# Design review: a nanobody against a Mesorhizobium Rap1a domain protein

The site on this target, a Rap1a immunity protein domain-containing protein from an unclassified Mesorhizobium, posed a problem of mixed chemistry. Its helices carried acidic, basic and hydrophobic side chains close together, so a binder had to cover nonpolar surface without burying unpaired charges. All structures and binding effects here came from computation, not measurement.

Target sequence: MRASFVSLLFIAMSIGGANADATRDAYEACLDAGFQKFKDLCEPADLVARTVAFECNPQLYDLIRSMPRFETTDKVTLAQKLDKEEEIIAHVLEYRLQHPCRIN

Starting nanobody: EVQLVESGGGVVQPGGSLRLSCAASGFIFAFYDMSWVRQAPGKGPEWVSSIKGSGSKILYADSVKGRFTISRDNSKNTLYLQMNSLRPEDTALYYCARDDLGGDPGDFDVSSQGTLVTVSS

Co-folded model of the target and the binder:
Amino acid sequence: MRASFVSLLFIAMSIGGANADATRDAYEACLDAGFQKFKDLCEPADLVARTVAFECNPQLYDLIRSMPRFETTDKVTLAQKLDKEEEIIAHVLEYRLQHPCRIN
Amino acid sequence: EVQLVESGGGVVQPGGSLRLSCAASGFIFAFYDMSWVRQAPGKGPEWVSSIKGSGSKILYADSVKGRFTISRDNSKNTLYLQMNSLRPEDTALYYCARDDLGGDPGDFDVSSQGTLVTVSS
């Protein structure tokens, strides 16, 4: 039903206010800062990614609260969709292709 | 600033192929799910395909499944749509869109201007 909902009449001009844009930017910045902090550690990529995601949970919750709609029953599904652990794992692994991990 | 710039459109005969590209800048591409959307003349927008930021999950509209392939290269900040076995009904303006990090499925906060694909004998 909602899978065909792409009505790009809804070009997302983030007019809902600076809060929605600000919370999205803050979450992205937090994820990037965590990645930059841990990218050169030789820990398993999934451990690095879980750590970064966990540190950014406050920003994720701010972002969730800023969204126009959410339901209590939808929170688990929404958190799973917003979970960036896989993306951070991939990002760490891509970085390691260019910067082989070293233990000093 | 966030930008999405697409290319690869044109005129092709039925049964032909085209590859669309969408170059992203101004944001961390790897963190965002991306989509292709099309709009045929006189019709509303139609979602075509989506891919997770990691590339781990891909979805297609039934009308294009088996003929179109979405992919991404996060090292090049580029999204692709390979379109094979094109039909006249695939004629549309095609554009790429960034899914909002915190939005509902199908909520796009940035889109490109679009590239025209015409399938005509």
């Amino acid at each position: 039903m909602r899978a065909s909902f792409v009505s790009l009449l809804f070009i997302a001009m983030s007019i809902g206010g600076a809060n929605a844009d600000a919370t999205r930017d803050a979450y992205e910045a937090c994820l990037d800062a965590g990645f930059q902090k841990f990218k050169d550690l030789c820990e398993p990529a999934d451990l690095v990614a879980r750590t970064v995601a966990f540190e950014c949970n406050p920003q994720l919750y701010d972002l969730i609260r800023s969204m126009p709609r959410f339901e209590t029953t939808d929170k688990v599904t929404l958190a799973q969709k917003l979970d960036k652990e896989e993306e951070i794992i991939a990002h760490v692994l891509e970085y390691r292709l260019q910067h082989p991990c070293r233990i000093n | 600033e966030v930008q999405l710039v697409e290319s690869g459109g044109g005129v092709v005969q039925p049964g032909g192929s085209l590859r669309l590209s969408c170059a992203a800048s101004g944001f961390i591409f790897a963190f965002y799910d991306m989509s292709w959307v099309r709009q045929a003349p006189g019709k509303g927008p139609e979602w075509v395909s989506s891919i997770k930021g990691s590339g781990s999950k891909i979805l297609y509209a039934d009308s294009v499944k088996g003929r179109f392939t979405i992919s991404r290269d996060n090292s090049k900040n580029t999204l692709y749509l390979q379109m094979n076995s094109l039909r006249p009904e695939d004629t549309a303006l095609y554009y790429c869109a960034r899914d909002d990090l915190g939005g509902d499925p199908g909520d796009f906060d940035v889109s490109s201007q679009g590239t025209l694909v015409t399938v005509s004998s």

Numbering is sequential along each chain and follows no antibody scheme. Each trial mutated the incumbent, the best design so far, in its binding loops (CDR1, CDR2 and CDR3).

## Trial 1: Leu101Glu

The binder's Leu101, in CDR3, packed against target Arg24, Glu28 and Lys84. With glutamate there, the design was predicted to underperform the incumbent. No reliable pose emerged, but the acid probably sacrificed nonpolar packing and repelled Glu28.

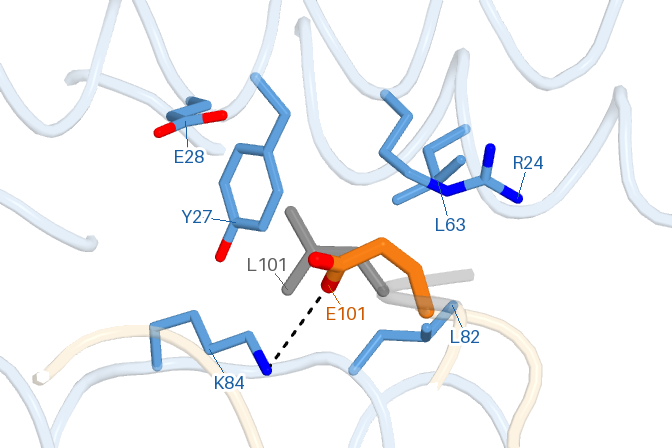
Leu101Glu, with the old side chain gray, the new one orange and target residues, including Arg24, Glu28 and Lys84, blue. These views use one predicted model apiece and draw its polar contacts as dashes; the description keeps to bonds found in a majority of the models.

## Trial 2: Phe27Ile

Phe27, in CDR1, only grazed target Glu28. Isoleucine pushed predicted binding downward and left the pose uncertain. So faint a contact did not explain the loss, though the ring may have supported the loop's shape.

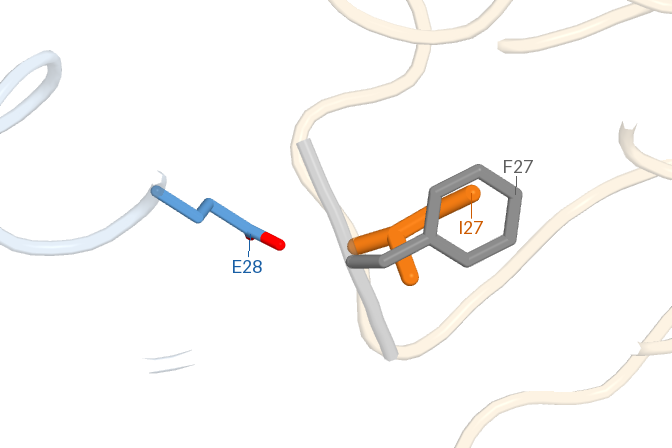
Phe27Ile, laid onto the earlier pose, with target Glu28.

## Trial 3: Lys52Tyr+Asp109Tyr

Lys52 in CDR2 formed a salt bridge with target Glu87, and Asp109 in CDR3 formed one with target Arg24. With tyrosine at both positions, the complex was expected to form less readily. Its geometry was unresolved. Lost charge pairing was a likely cause, but neither mutation was tested alone.

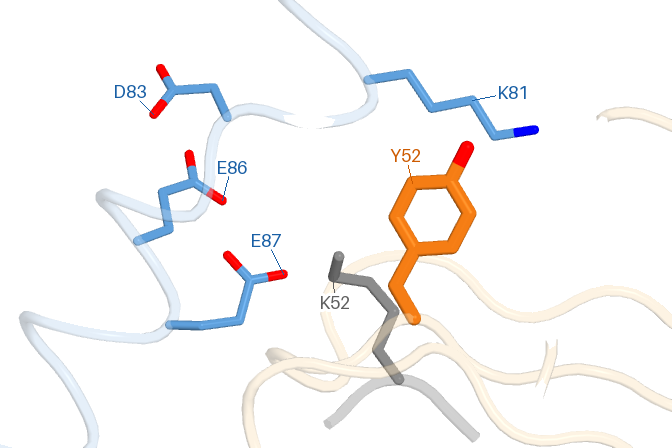
Lys52Tyr with target Lys81, Asp83, Glu86 and Glu87.

## Trial 4: Ser56Arg

Ser56, in CDR2, hydrogen-bonded to target Glu86. Modelled binding after Ser56Arg was reduced, with no dependable pose. Despite its complementary charge, arginine may have been too long to reproduce the hydroxyl's bond.

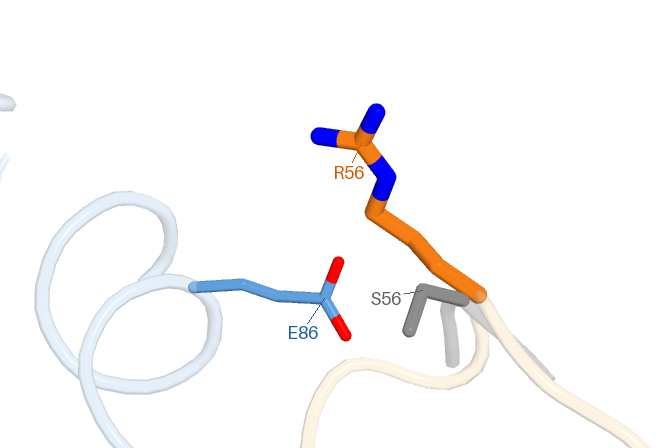
Ser56Arg with target Glu86.

## Trial 5: Phe31Ile

Phe31, in CDR1, lay against target Leu31, Asp32 and His91 and made a backbone hydrogen bond to Lys84. With isoleucine, predicted affinity fell. The new contacts could not be assigned, but a smaller, branched side chain probably covered this patch less well.

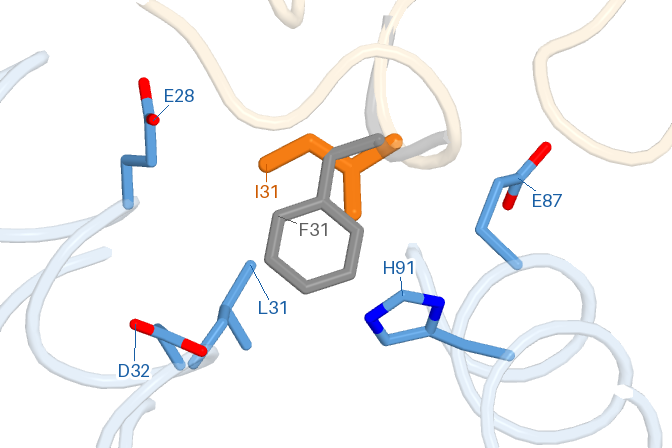
Phe31Ile, laid onto the earlier pose, with target Leu31, Asp32 and His91.

## Trial 6: Asp100Thr

Asp100, in CDR3, formed a salt bridge with target Arg24. The threonine variant was computed to trail the incumbent and could not be placed with confidence. Removing a countercharge for Arg24 was the likely cost.

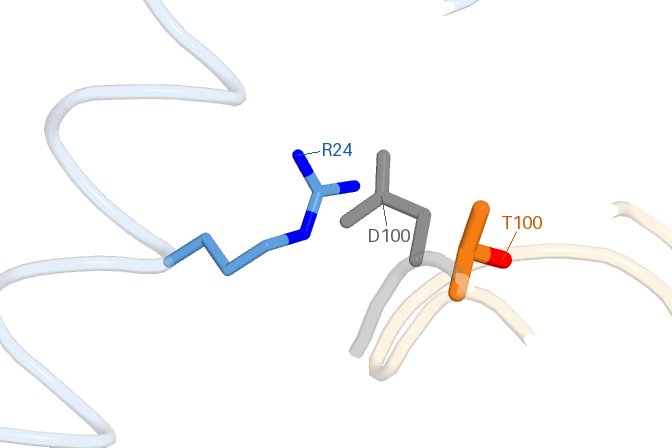
Asp100Thr with target Arg24.

## Trial 7: Leu101Tyr

Tyrosine replaced the CDR3 leucine that rested on target Arg24, Glu28 and Lys84. This drove predicted binding down and gave no trustworthy pose. Since glutamate had also lost, the position appeared to prefer a moderately sized aliphatic side chain.

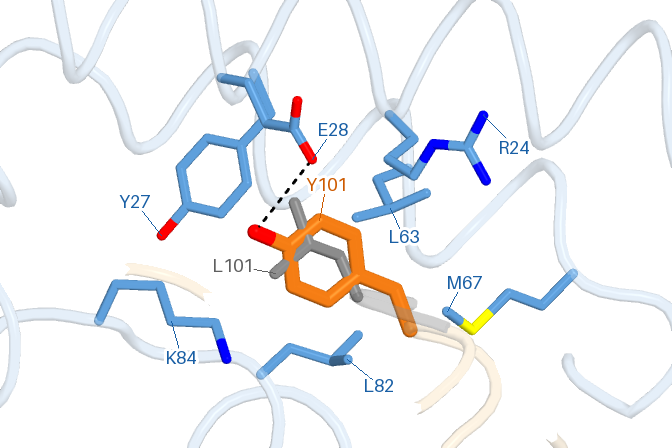
Leu101Tyr with target Arg24, Tyr27, Glu28 and Lys84.

## Trial 8: Ser54Asn

Ser54, in CDR2, sat against target Glu86 and Glu87, with a backbone hydrogen bond to the latter. With asparagine, the complex was predicted to form less readily. The arrangement remained unclear, but the larger amide may have crowded this close approach.

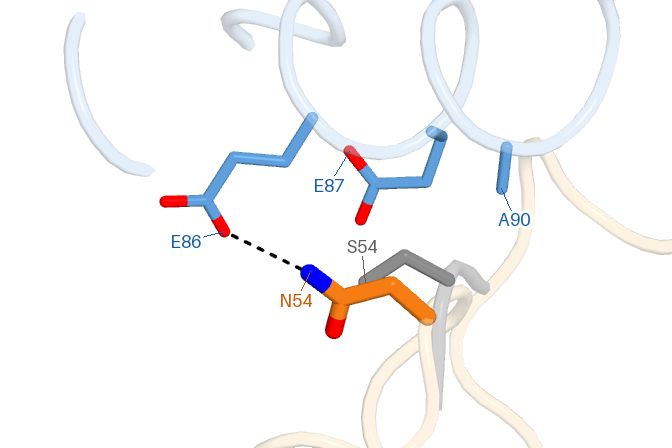
Ser54Asn with target Glu86, Glu87 and Ala90.

## Trial 9: Ser56Gly

Glycine removed the side chain through which binder Ser56 bonded to target Glu86. Computed binding was reduced, and no convincing pose was found. Together with the arginine result, this suggested that the short hydroxyl itself mattered.

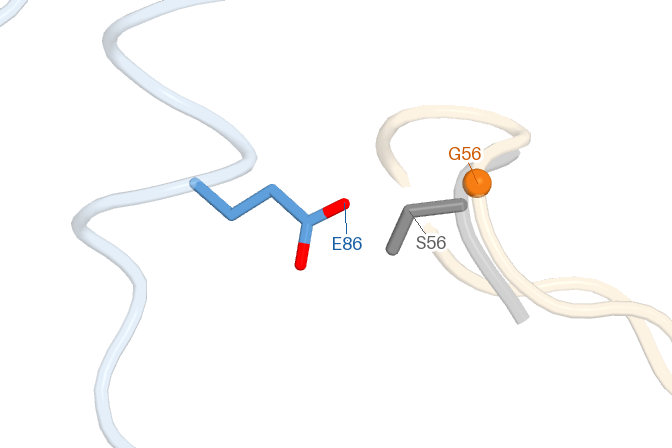
Ser56Gly with target Glu86.

## Trial 10: Asp107Ala

Asp107, in CDR3, had no persistent contact with the target. The alanine variant was predicted to perform like the incumbent, which remained the starting design. The pose shifted, but alanine also found no steady partner, suggesting that the charge was dispensable.

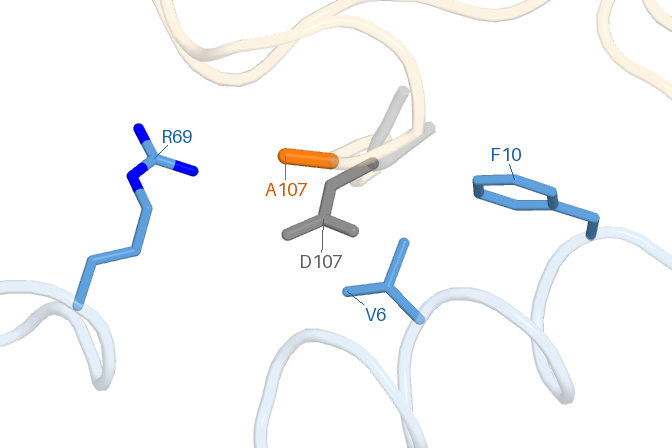
Asp107Ala with target Val6, Phe10 and Arg69.

## Trial 11: Ala30Ile

Ala30, in CDR1, only brushed target Glu87 and His91. With isoleucine, predicted affinity rose, and the variant became the incumbent. In a shifted pose, Ile30 packed against target Ala90 and His91, probably filling space that a methyl group could not reach.

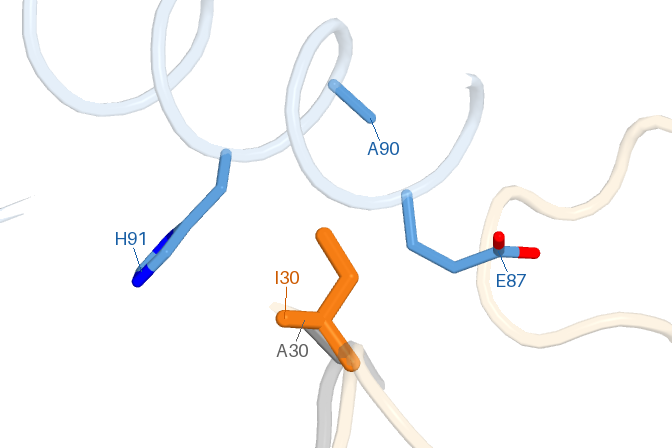
Ala30Ile with target Glu87, Ala90 and His91.

## Trial 12: Tyr32Trp

In the incumbent, Tyr32 of CDR1 leaned on target Arg24 and Glu28 and hydrogen-bonded to Glu28. Tryptophan was modelled to perform about as well and was not kept. It made the same contacts, so either polar aromatic seemed adequate.

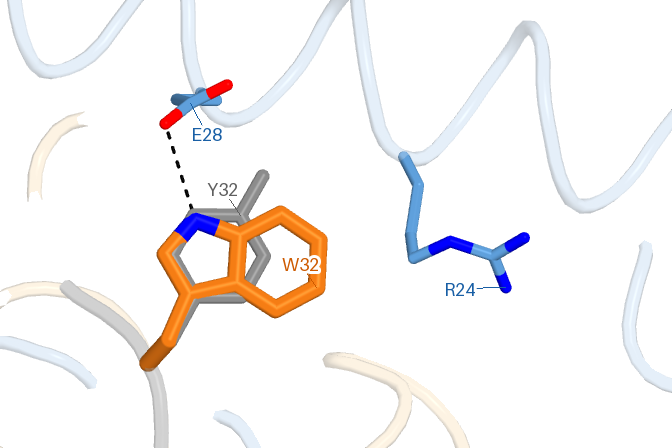
Tyr32Trp with target Arg24 and Glu28, the old binder laid onto the new pose.

## Trial 13: Ile28Thr

Ile28, in CDR1, packed against target Glu28 and Asp32 and made a backbone hydrogen bond to Glu28. Threonine moved predicted binding essentially nowhere, and the incumbent stayed. The backbone bond survived while the packing disappeared, and binder Phe31 picked up contact with target Asp32. Hydrophobic bulk at this position apparently mattered little.

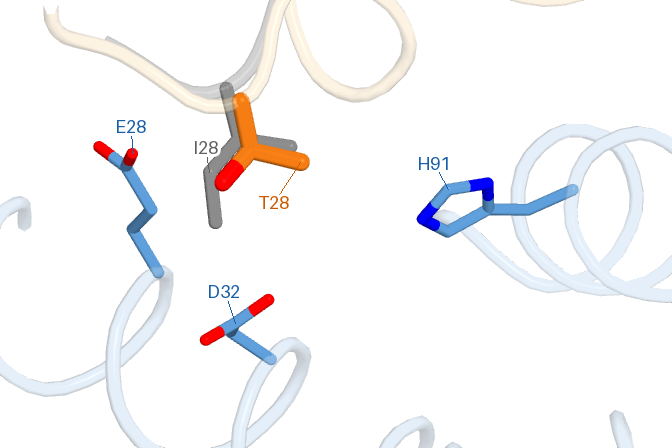
Ile28Thr with target Glu28, Asp32 and His91.

## Trial 14: Gly102Leu

Gly102, in CDR3, scarcely reached target Leu82. With leucine, the complex was expected to form more readily, and the mutation joined Ala30Ile in the incumbent. Leu102 settled against target Ala20 as the pose moved. The added nonpolar contact plausibly helped, although CDR1 packing also rearranged and binder Ile28 and Ser54 lost backbone hydrogen bonds.

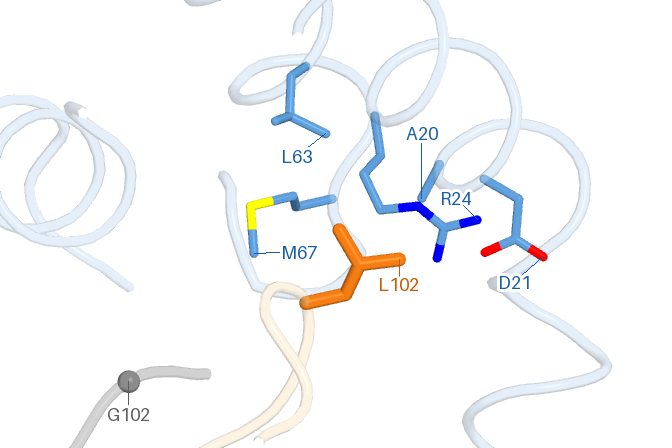
Gly102Leu with target Ala20, Leu63 and Met67, the old binder laid onto the new pose.

## Trial 15: Ile28Lys+Asp104Pro

Binder Ile28 still touched target Glu28 and Asp32, while Asp104 in CDR3 formed a salt bridge with target Arg69. Predicted binding after both mutations was improved, and both entered the incumbent.

The pose shifted again. Lys28 kept the packing, regained the backbone bond to target Glu28 and added a salt bridge with Asp32. Pro104 gave up the Arg69 bridge and only skimmed target Lys81. Lysine may have supplied the charge pairing that isoleucine and threonine lacked, and proline may have stiffened CDR3, but their contributions were not separated.

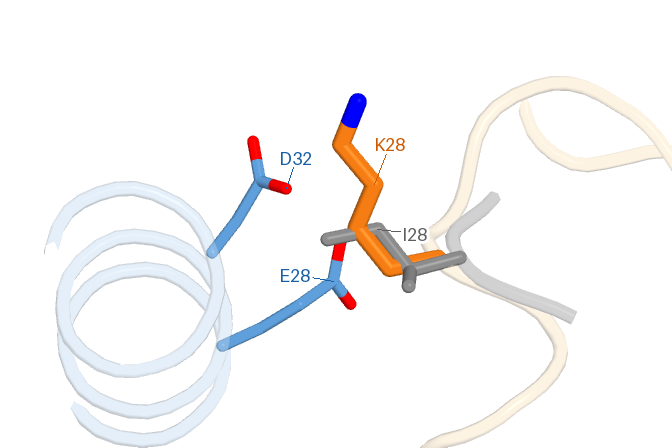
Ile28Lys with target Glu28 and Asp32.

## Trial 16: Asp107Ile

Binder Asp107 still had no steady target partner. With isoleucine, predicted affinity fell sharply, and the incumbent stayed. Ile107 made glancing contact with target Leu9 and Ala12 in an altered pose. Binder Leu101, Leu102 and Gly103 lost their respective contacts with target Leu82, Ala20 and Lys81. Since alanine had been tolerated, albeit in an earlier design, branched hydrophobic bulk displacing CDR3 seemed a likelier cause than lost charge.

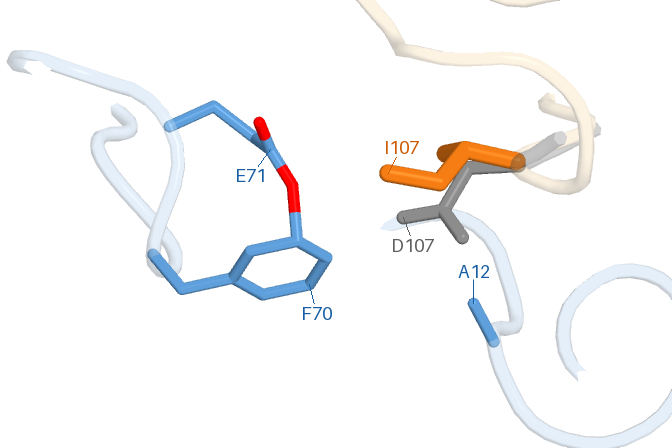
Asp107Ile with target Ala12, Phe70 and Glu71, the old binder laid onto the new pose.

## Ile28Lys+Ala30Ile+Gly102Leu+Asp104Pro

The best design carried these four mutations and was predicted to bind far better than the start, with a moderately confident interface.

Final sequence: EVQLVESGGGVVQPGGSLRLSCAASGFKFIFYDMSWVRQAPGKGPEWVSSIKGSGSKILYADSVKGRFTISRDNSKNTLYLQMNSLRPEDTALYYCARDDLLGPPGDFDVSSQGTLVTVSS

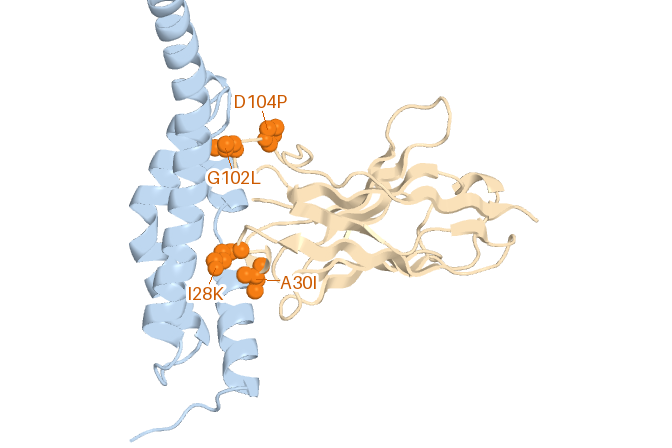
The whole final complex, with the target pale blue, the binder pale orange and the mutated side chains as orange spheres.

## What this target wants from a binder

The predictions favored aliphatic side chains at binder positions 30, 101 and 102. In the final model, Ile30 met target Glu87 and His91, Leu101 met Arg24 and Leu82, and Leu102 met Ala20 and Leu63. Both single-mutation gains came from enlarging a small residue that hardly touched the target. CDR1 also suited aromatics: phenylalanine at 27 and 31, and tyrosine or tryptophan at 32.

Around that packing, the models favored serines at binder positions 54 and 56, beside target Glu86 and Glu87. The best design also paired binder Lys52 with those acids, Lys28 with target Asp32 and Asp109 with target Arg24, though none of these charges was tested alone.

The predictions argued against replacing salt-bridging residues with neutral ones, as at binder Asp100, although the Asp104 bridge proved expendable in a double mutation. They also disfavored an acid or aromatic at 101 and a bulky hydrophobe at 107.